A tyrosine sits in a short loop between helices of the target, an ESAT-6-like protein from the Mycobacteriaceae. Beside it, those helices present a long, mostly hydrophobic surface edged with charged residues, the site for an 82-residue minibinder. Every structure here is a prediction, and every binding outcome is inferred from those structures rather than measured.

Target sequence: MADNILYNFGANAGSLTDINGMLNNIQEVRQDISSIFTTLMSVYEGEGAAALSAAHQRIDGMLDEAVNTTVNTQKQAQDQQDAMQSLDRANAAAF

Starting binder: SAAVISILLGAYPTIVEAFERFLEAQGISPRRARRVRRILARAQRAIDRAAERGDIGKILRKLVDALEDIHAVLINDDDDDQ

Folding the sequences together gives this model.
Amino acid sequence: MADNILYNFGANAGSLTDINGMLNNIQEVRQDISSIFTTLMSVYEGEGAAALSAAHQRIDGMLDEAVNTTVNTQKQAQDQQDAMQSLDRANAAAF
Amino acid sequence: SAAVISILLGAYPTIVEAFERFLEAQGISPRRARRVRRILARAQRAIDRAAERGDIGKILRKLVDALEDIHAVLINDDDDDQ
């Protein structure tokens, strides 16, 4: 009984917490990756350092796109909820 | 979400390509370059497996782990490895 309740609460909280958790995880990963590349670029110079900077920029761009996609998905869900709430208010006001 | 997984999977080859350019531009020894390539290949397989399970957190962890291992090869590793 309690296991089923915890699992169901986990799944529901996991939906919202997964989005927020993923955004937080991406930020932590971004910081970890930046630290790694900063150290590498302190050791390598010239075209090697430029290639490392390009690698970092590609990873950073990937993470930015993942964040934007996550935010847009959450925004779409919010907009659908707002539209449903506006419809409910309009119906109540009409009567 | 599937869209986020698709972004992470699609971007991984460009990360590999950037490291290939680094290995060439820096003239990294063939032995160390093979170790870096092996790390990237192993990480690709682990990332693909995590993506099949929808585990975005593990995808990100495997990416970081791969970069940490590459860091060790490129900065902390001794050439006298058998």
């Amino acid at each position: 009984m309690a296991d089923n309740i915890l699992y169901n609460f986990g799944a529901n909280a996991g939906s919202l917490t997964d989005i927020n958790g993923m955004l937080n995880n991406i930020q932590e990963v971004r910081q970890d990756i930046s630290s790694i590349f900063t150290t590498l670029m302190s050791v390598y110079e010239g075209e090697g350092a430029a290639a490392l900077s390009a690698a970092h920029q590609r990873i950073d761009g990937m993470l930015d796109e993942a964040v934007n996609t996550t935010v847009n998905t959450q925004k779409q869900a919010q907009d659908q909820q707002d539209a449903m709430q506006s419809l409910d208010r309009a119906n109540a006001a009409a009567f | 979400s599937a869209a986020v997984i698709s972004i992470l999977l699609g971007a991984y080859p460009t990360i590999v390509e950037a490291f290939e350019r680094f290995l060439e531009a820096q003239g990294i020894s063939p032995r160390r370059a093979r170790r870096v390539r092996r790390i990237l290949a192993r990480a690709q397989r682990a990332i693909d497996r995590a993506a099949e399970r929808g585990d975005i957190g593990k995808i990100l962890r495997k990416l970081v782990d791969a970069l940490e291992d590459i860091h060790a090869v490129l900065i902390n590793d001794d050439d006298d490895d058998q």

The tyrosine is target Y44. In the starting model, binder F22, Q26, I28 and L74 gather around it, while the binder's first and third helices run along the adjoining surface. Each design makes replacements in the incumbent, the best binder so far, and is compared with it.

If you make A18V+F22R in the starting binder, predicted binding goes down sharply. Binder A18 only grazes target A51 and A55, whereas F22 lies against target Y44, G48 and L52. The design cannot be placed reliably, so its new contacts are unknown. A charge in that nonpolar patch is a plausible cause, though the larger valine may contribute.

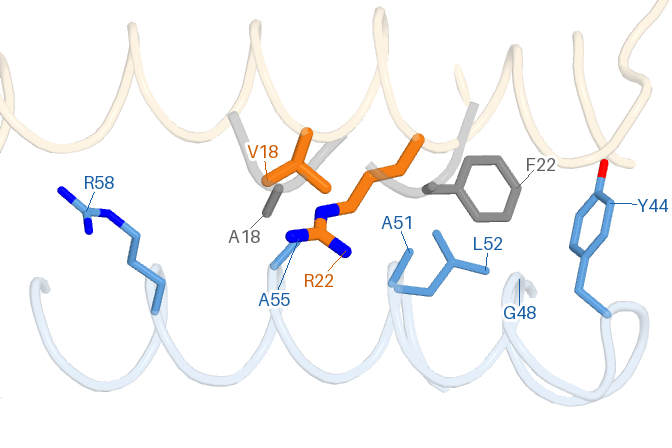
Binder F22R and A18V near target Y44, G48, A51, L52 and A55, with old side chains gray, new ones orange and target residues blue. Dashes in these pictures mark polar contacts in a single prediction; a bond that most other predictions lack is treated as absent in the text.

As far as predicted binding goes, F22Q+L74W is highly detrimental, and again no dependable complex emerges. Binder L74 normally rests on target L40 and Y44 and makes a backbone hydrogen bond to that tyrosine. Glutamine removes a ring from one part of the site while tryptophan may crowd another.

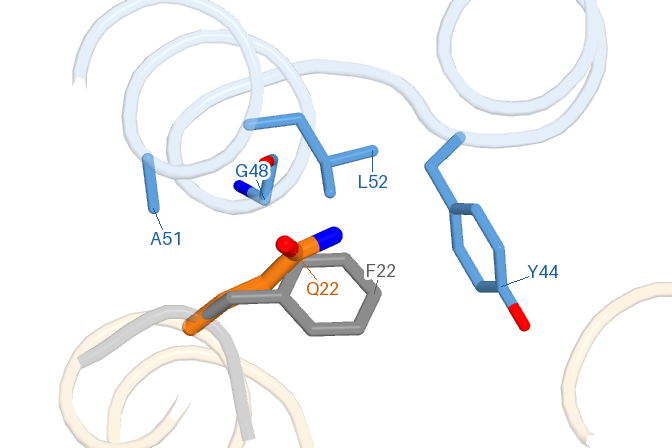
Binder F22Q, laid onto the earlier design's pose, near target Y44, G48, A51 and L52.

In the Q26Y+L74Y design, the binder's modelled hold on the target is much weaker. Binder Q26 adjoins target Y44 and G48, so both replacements bring large rings to the loop. They may not fit, but the pose is too uncertain to show a clash.

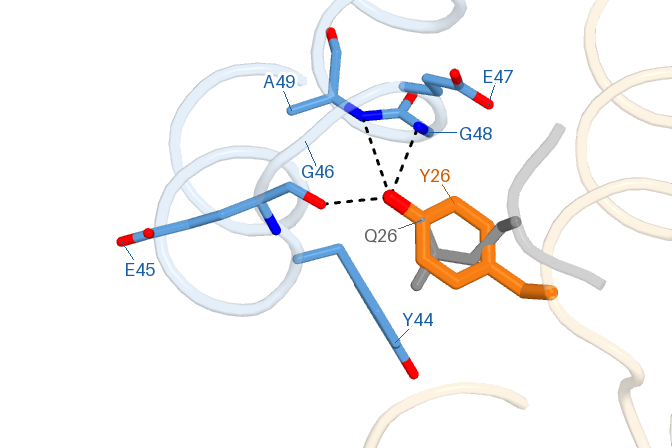
Binder Q26Y beside target residues Y44 through A49.

The A25K+E68R design is predicted to bind far better. Binder E68 merely brushes target I36, whereas R68 lies against it and forms a salt bridge with target D32. Binder K25 touches target E47 more lightly than the alanine did, but brings a positive charge near it. Charge complementarity probably explains the gain, although neither replacement is tested alone. Both are carried forward in the new incumbent.

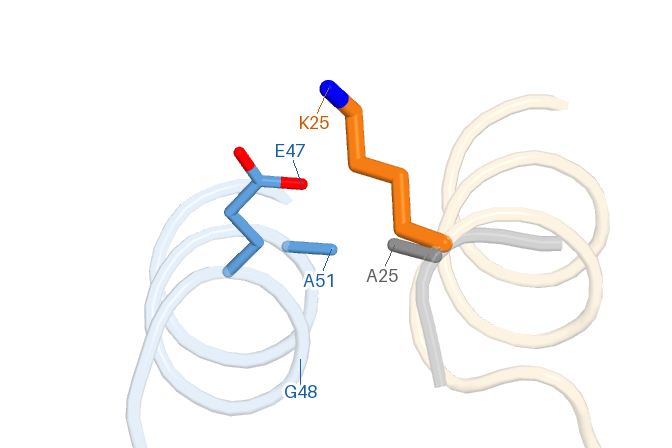
Binder A25K near target E47, G48 and A51.

I'd call V4Q+A11N a heavy loser for predicted binding. Binder Q4 keeps the valine's contact with target T69 and adds a hydrogen bond to T70, while N11 meets target M62 as the alanine did. The contacts alone do not explain the loss. Amides shed water at a cost, which a new hydrogen bond may fail to repay.

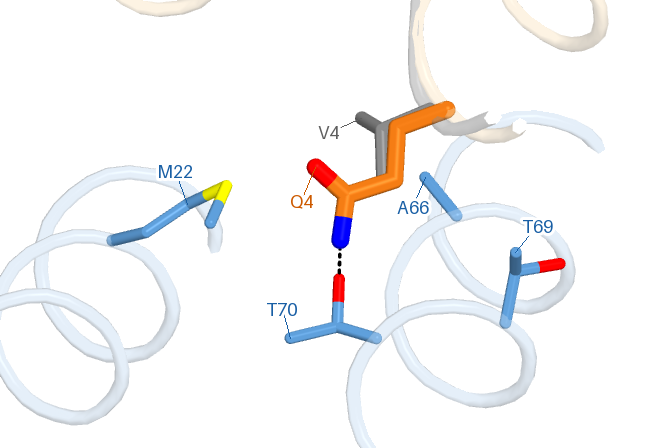
Binder V4Q near target M22, A66, T69 and T70.

With Y12F+D77E, binding is expected to increase relative to the incumbent. Neither position contacts the target steadily, before or after. Elsewhere, binder T14 gains target A55 and I59, and binder F19 gains target L40. Binder I7 loses target T69, and binder L8 and A11 ease away from target M62. The first helix appears to settle differently, for reasons the contacts do not reveal. This design becomes the incumbent, carrying all four accepted replacements.

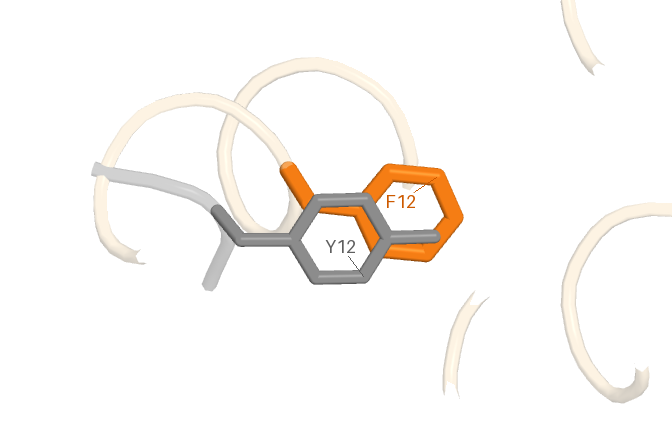
Binder Y12F, with no target residue close enough to be drawn.

If you make H71L+I75A, predicted binding stays about level. Leucine covers the same target residues as binder H71, namely I36, T39 and L40. Alanine gives up the hold of binder I75 on target L40 and only skims V43. Meanwhile binder R32 gains a hydrogen bond to target Y44, and binder R68 leans on target I36. These positions may be tolerant, or gains may offset losses. The incumbent stays.

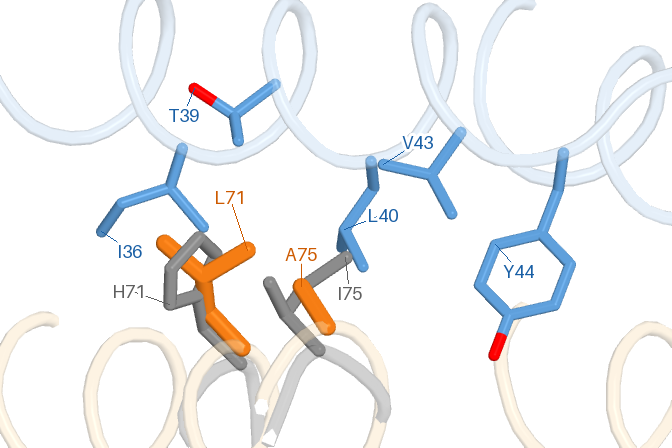
Binder H71L and I75A near target I36, T39, L40, V43 and Y44.

For predicted binding, F22M+L60V is strongly detrimental. Methionine reaches the same target residues as binder F22, though without a flat, rigid ring. Binder L60 spans target N25, I26 and V29; the shorter valine keeps V29 and meets Y7 and F9 near the target's N-terminus instead. Binder V64 also trades target V29 for Y7. These contacts seem a poor substitute for the original fit along the helix.

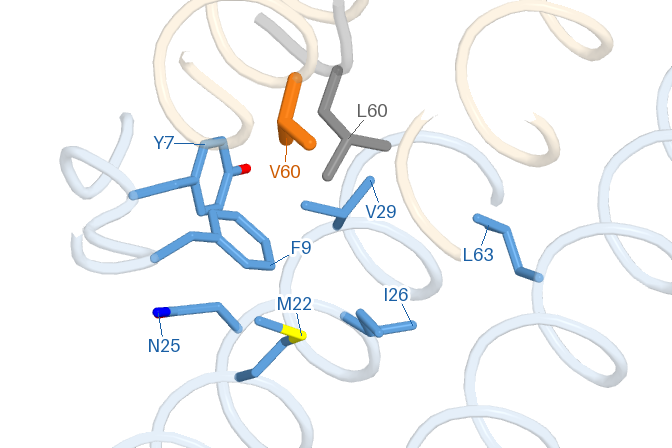
Binder L60V among target Y7, F9, M22, N25, I26, V29 and L63.

In the T14M+L74I design, the predicted hold is weaker. Binder T14 nestles against target A55, R58 and I59, but methionine keeps only R58 and reaches toward M62. Isoleucine at binder position 74 still meets target L40 and Y44, yet the backbone hydrogen bond disappears, perhaps because branching near the main chain alters the local geometry. Either change could account for the decline.

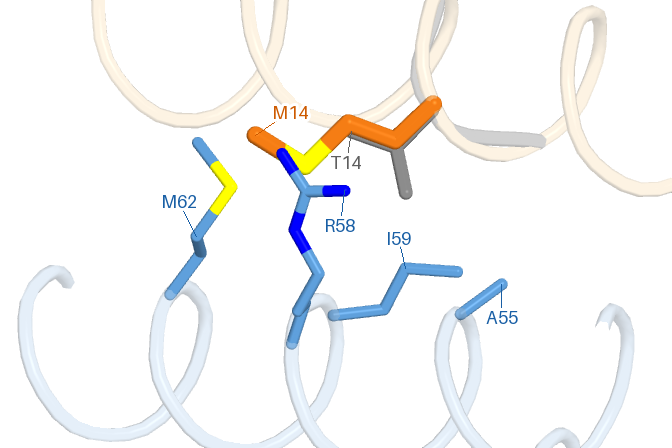
Binder T14M near target A55, R58, I59 and M62.

The A18Y+L60A design probably binds worse, according to its model. Binder Y18 makes fuller contact than the alanine, lying across target A54, A55 and R58. However, binder A60 retains only target V29, and the contacts that binder T14 and F19 acquired with Y12F+D77E are lost. The ring may displace the first helix while the trimmed leucine leaves a gap under the third.

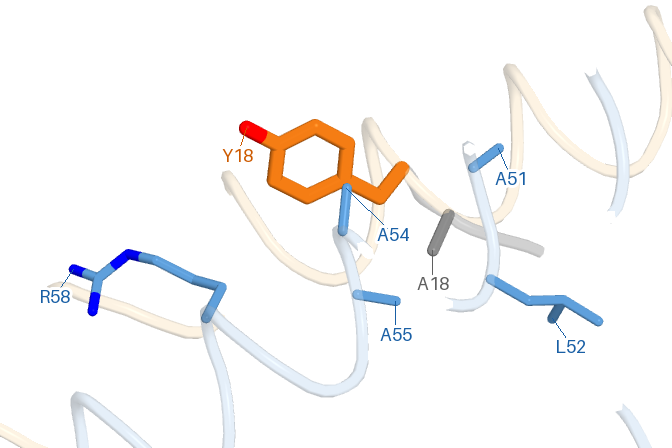
Binder A18Y near target A51, L52, A54, A55 and R58.

I'd expect L67M+L74Q to lose a great deal of binding. Methionine at binder position 67 keeps target I36 and F37 but exchanges I33 for I59. Binder Q74 still meets target L40 and Y44, and even hydrogen bonds to the tyrosine. Nearby, though, binder H71 loses target I36, and binder I75 loses target L40 and V43. The end of the third helix appears to loosen, possibly because an amide suits this nonpolar corner poorly.

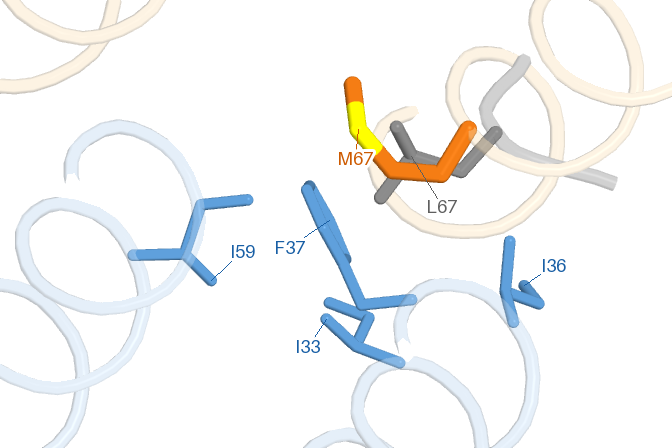
Binder L67M near target I33, I36, F37 and I59.

With A11G+R68D, binding is expected to fall far below the incumbent's. Aspartate abolishes the salt bridge from binder R68 to target D32 and puts like charges in the same neighborhood, consistent with the earlier gain when a glutamate here was replaced. Binder A11 has only glancing contacts, but glycine can destabilize a helix, and nearby T14 loses target A55, R58 and I59. Both effects may matter.

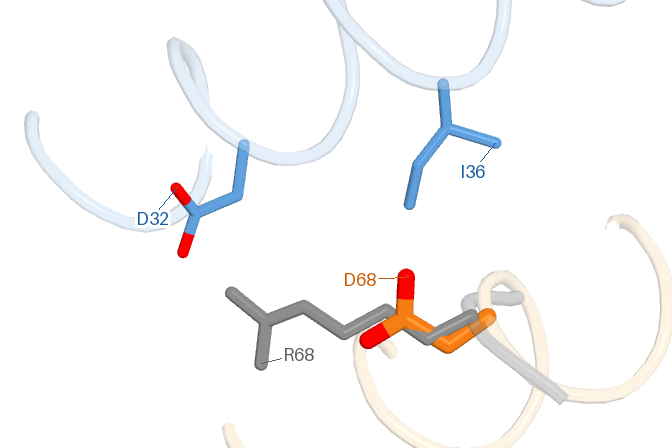
Binder R68D near target D32 and I36.

If you make K25I+L74M, predicted binding goes down. In the current incumbent, binder K25 forms a salt bridge with target E47; isoleucine keeps the contact but cannot pair with the charge. Binder M74 preserves the leucine's contacts with target L40 and Y44, including the backbone hydrogen bond. The missing charge is thus the more visible explanation, although binder T14 also slips off target A55 and I59.

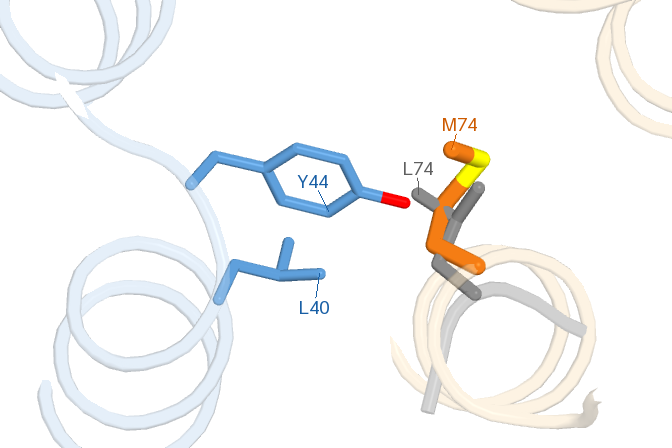
Binder L74M near target L40 and Y44.

As far as modelled binding goes, K25Y+Q26W is very detrimental. Binder Y25 covers target E47 and G48, and W26 covers target Y44, E45 and G48. Yet the lysine's salt bridge is gone, as is a hydrogen bond that Q26 makes to the backbone of target E45 in the incumbent. Broader coverage apparently cannot replace those polar interactions.

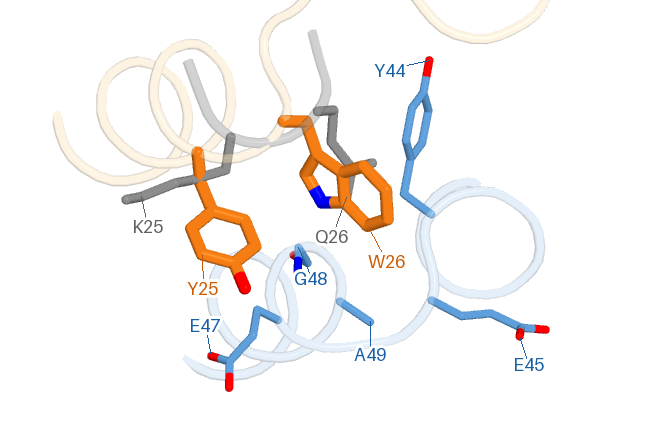
Binder Q26W and K25Y near target Y44, E45, E47, G48 and A49.

In the L8W+R68K design, the computed hold is weaker. Binder L8 only grazes target L63 and A66, whereas tryptophan presses against V29 and L63, and binder L60 loses target I26. Lysine keeps the positive charge at binder position 68 but no longer bridges to target D32. Arginine's reach and broad guanidinium group may be needed, though crowding by the tryptophan is also possible.

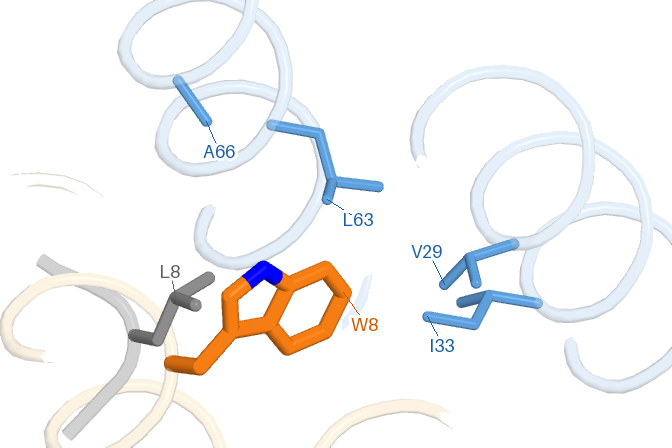
Binder L8W near target V29, I33, L63 and A66.

The G10M+F22N design is predicted to bind worse. Binder M10 makes firmer contact with target M62 than glycine does, but N22 has no lasting contact where phenylalanine met target Y44, G48 and L52. Neighboring binder R21 and K25 also draw back from target A51 and E47, respectively. The methionine may cushion the loss of the ring, but the pair cannot establish that.

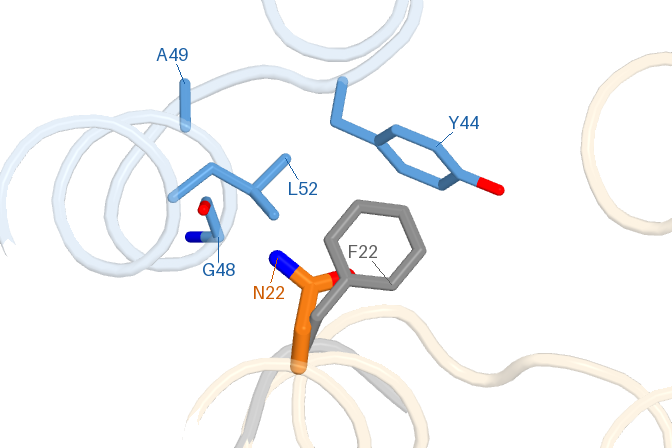
Binder F22N near target Y44, G48, A49 and L52.

I'd call I7F+F22E a severe loser for predicted binding. Binder I7 ordinarily fits against target M62, E65 and A66, but this design yields no trustworthy complex. Phenylalanine may be too bulky there, and glutamate at binder position 22 would bring a negative charge to a nonpolar patch near target E47.

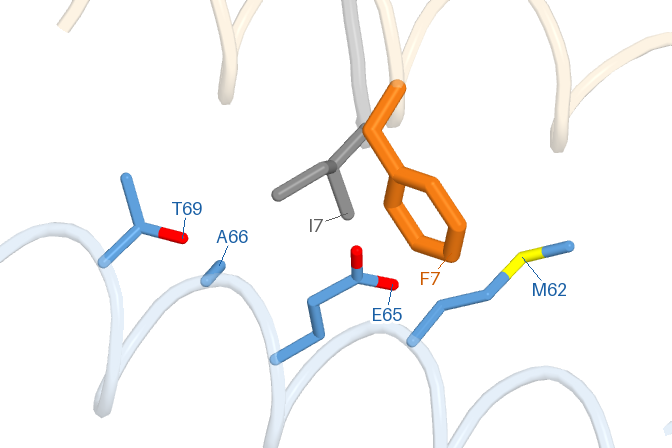
Binder I7F, laid onto the earlier design's pose, near target M62, E65, A66 and T69.

The best design overall is therefore the incumbent carrying A25K+E68R+Y12F+D77E. It is predicted to bind far better than the starting binder, with a confidently modelled interface.

Final binder: SAAVISILLGAFPTIVEAFERFLEKQGISPRRARRVRRILARAQRAIDRAAERGDIGKILRKLVDALRDIHAVLINEDDDDQ

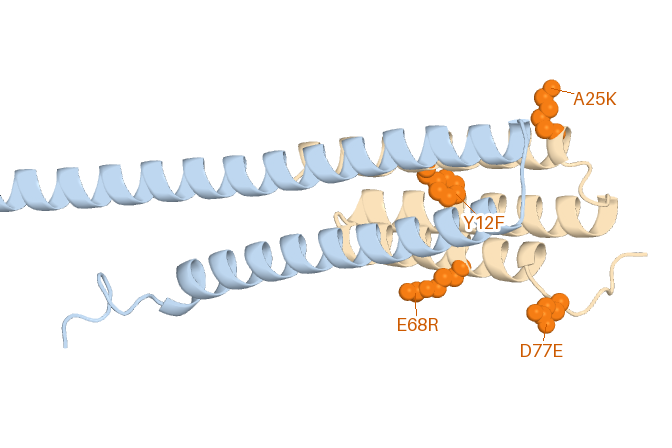
The whole final complex, with the target pale blue, the binder pale orange and side chains that differ from the start as orange spheres.

For this target, the predictions favor a closely fitted hydrophobic core with complementary charges at its edges. Around target Y44, they favor phenylalanine at binder position 22 and leucine at 74, with its backbone hydrogen bond. Every design that replaces either fares worse, though always with a second replacement present. Binder L60, V64 and L67 supply aliphatic side chains along the target helix from N25 to F37. On the binder's first helix, V4, I7, T14, I15 and F19 complete the fit, and Y12F+D77E helps as a pair without direct contact.

At the edges, the models prefer arginine at binder position 68 for target D32, lysine at 25 for target E47, and glutamine at 26 for the backbone of target E45. Binder positions 71 and 75 accept leucine and alanine together. The changes to avoid, on this predicted evidence, are polar or charged side chains at binder position 22, shorter ones at 60, an acid at 68, and large rings at 25, 26 or 74. Added contacts tend not to pay when the existing packing or charge pairing is lost.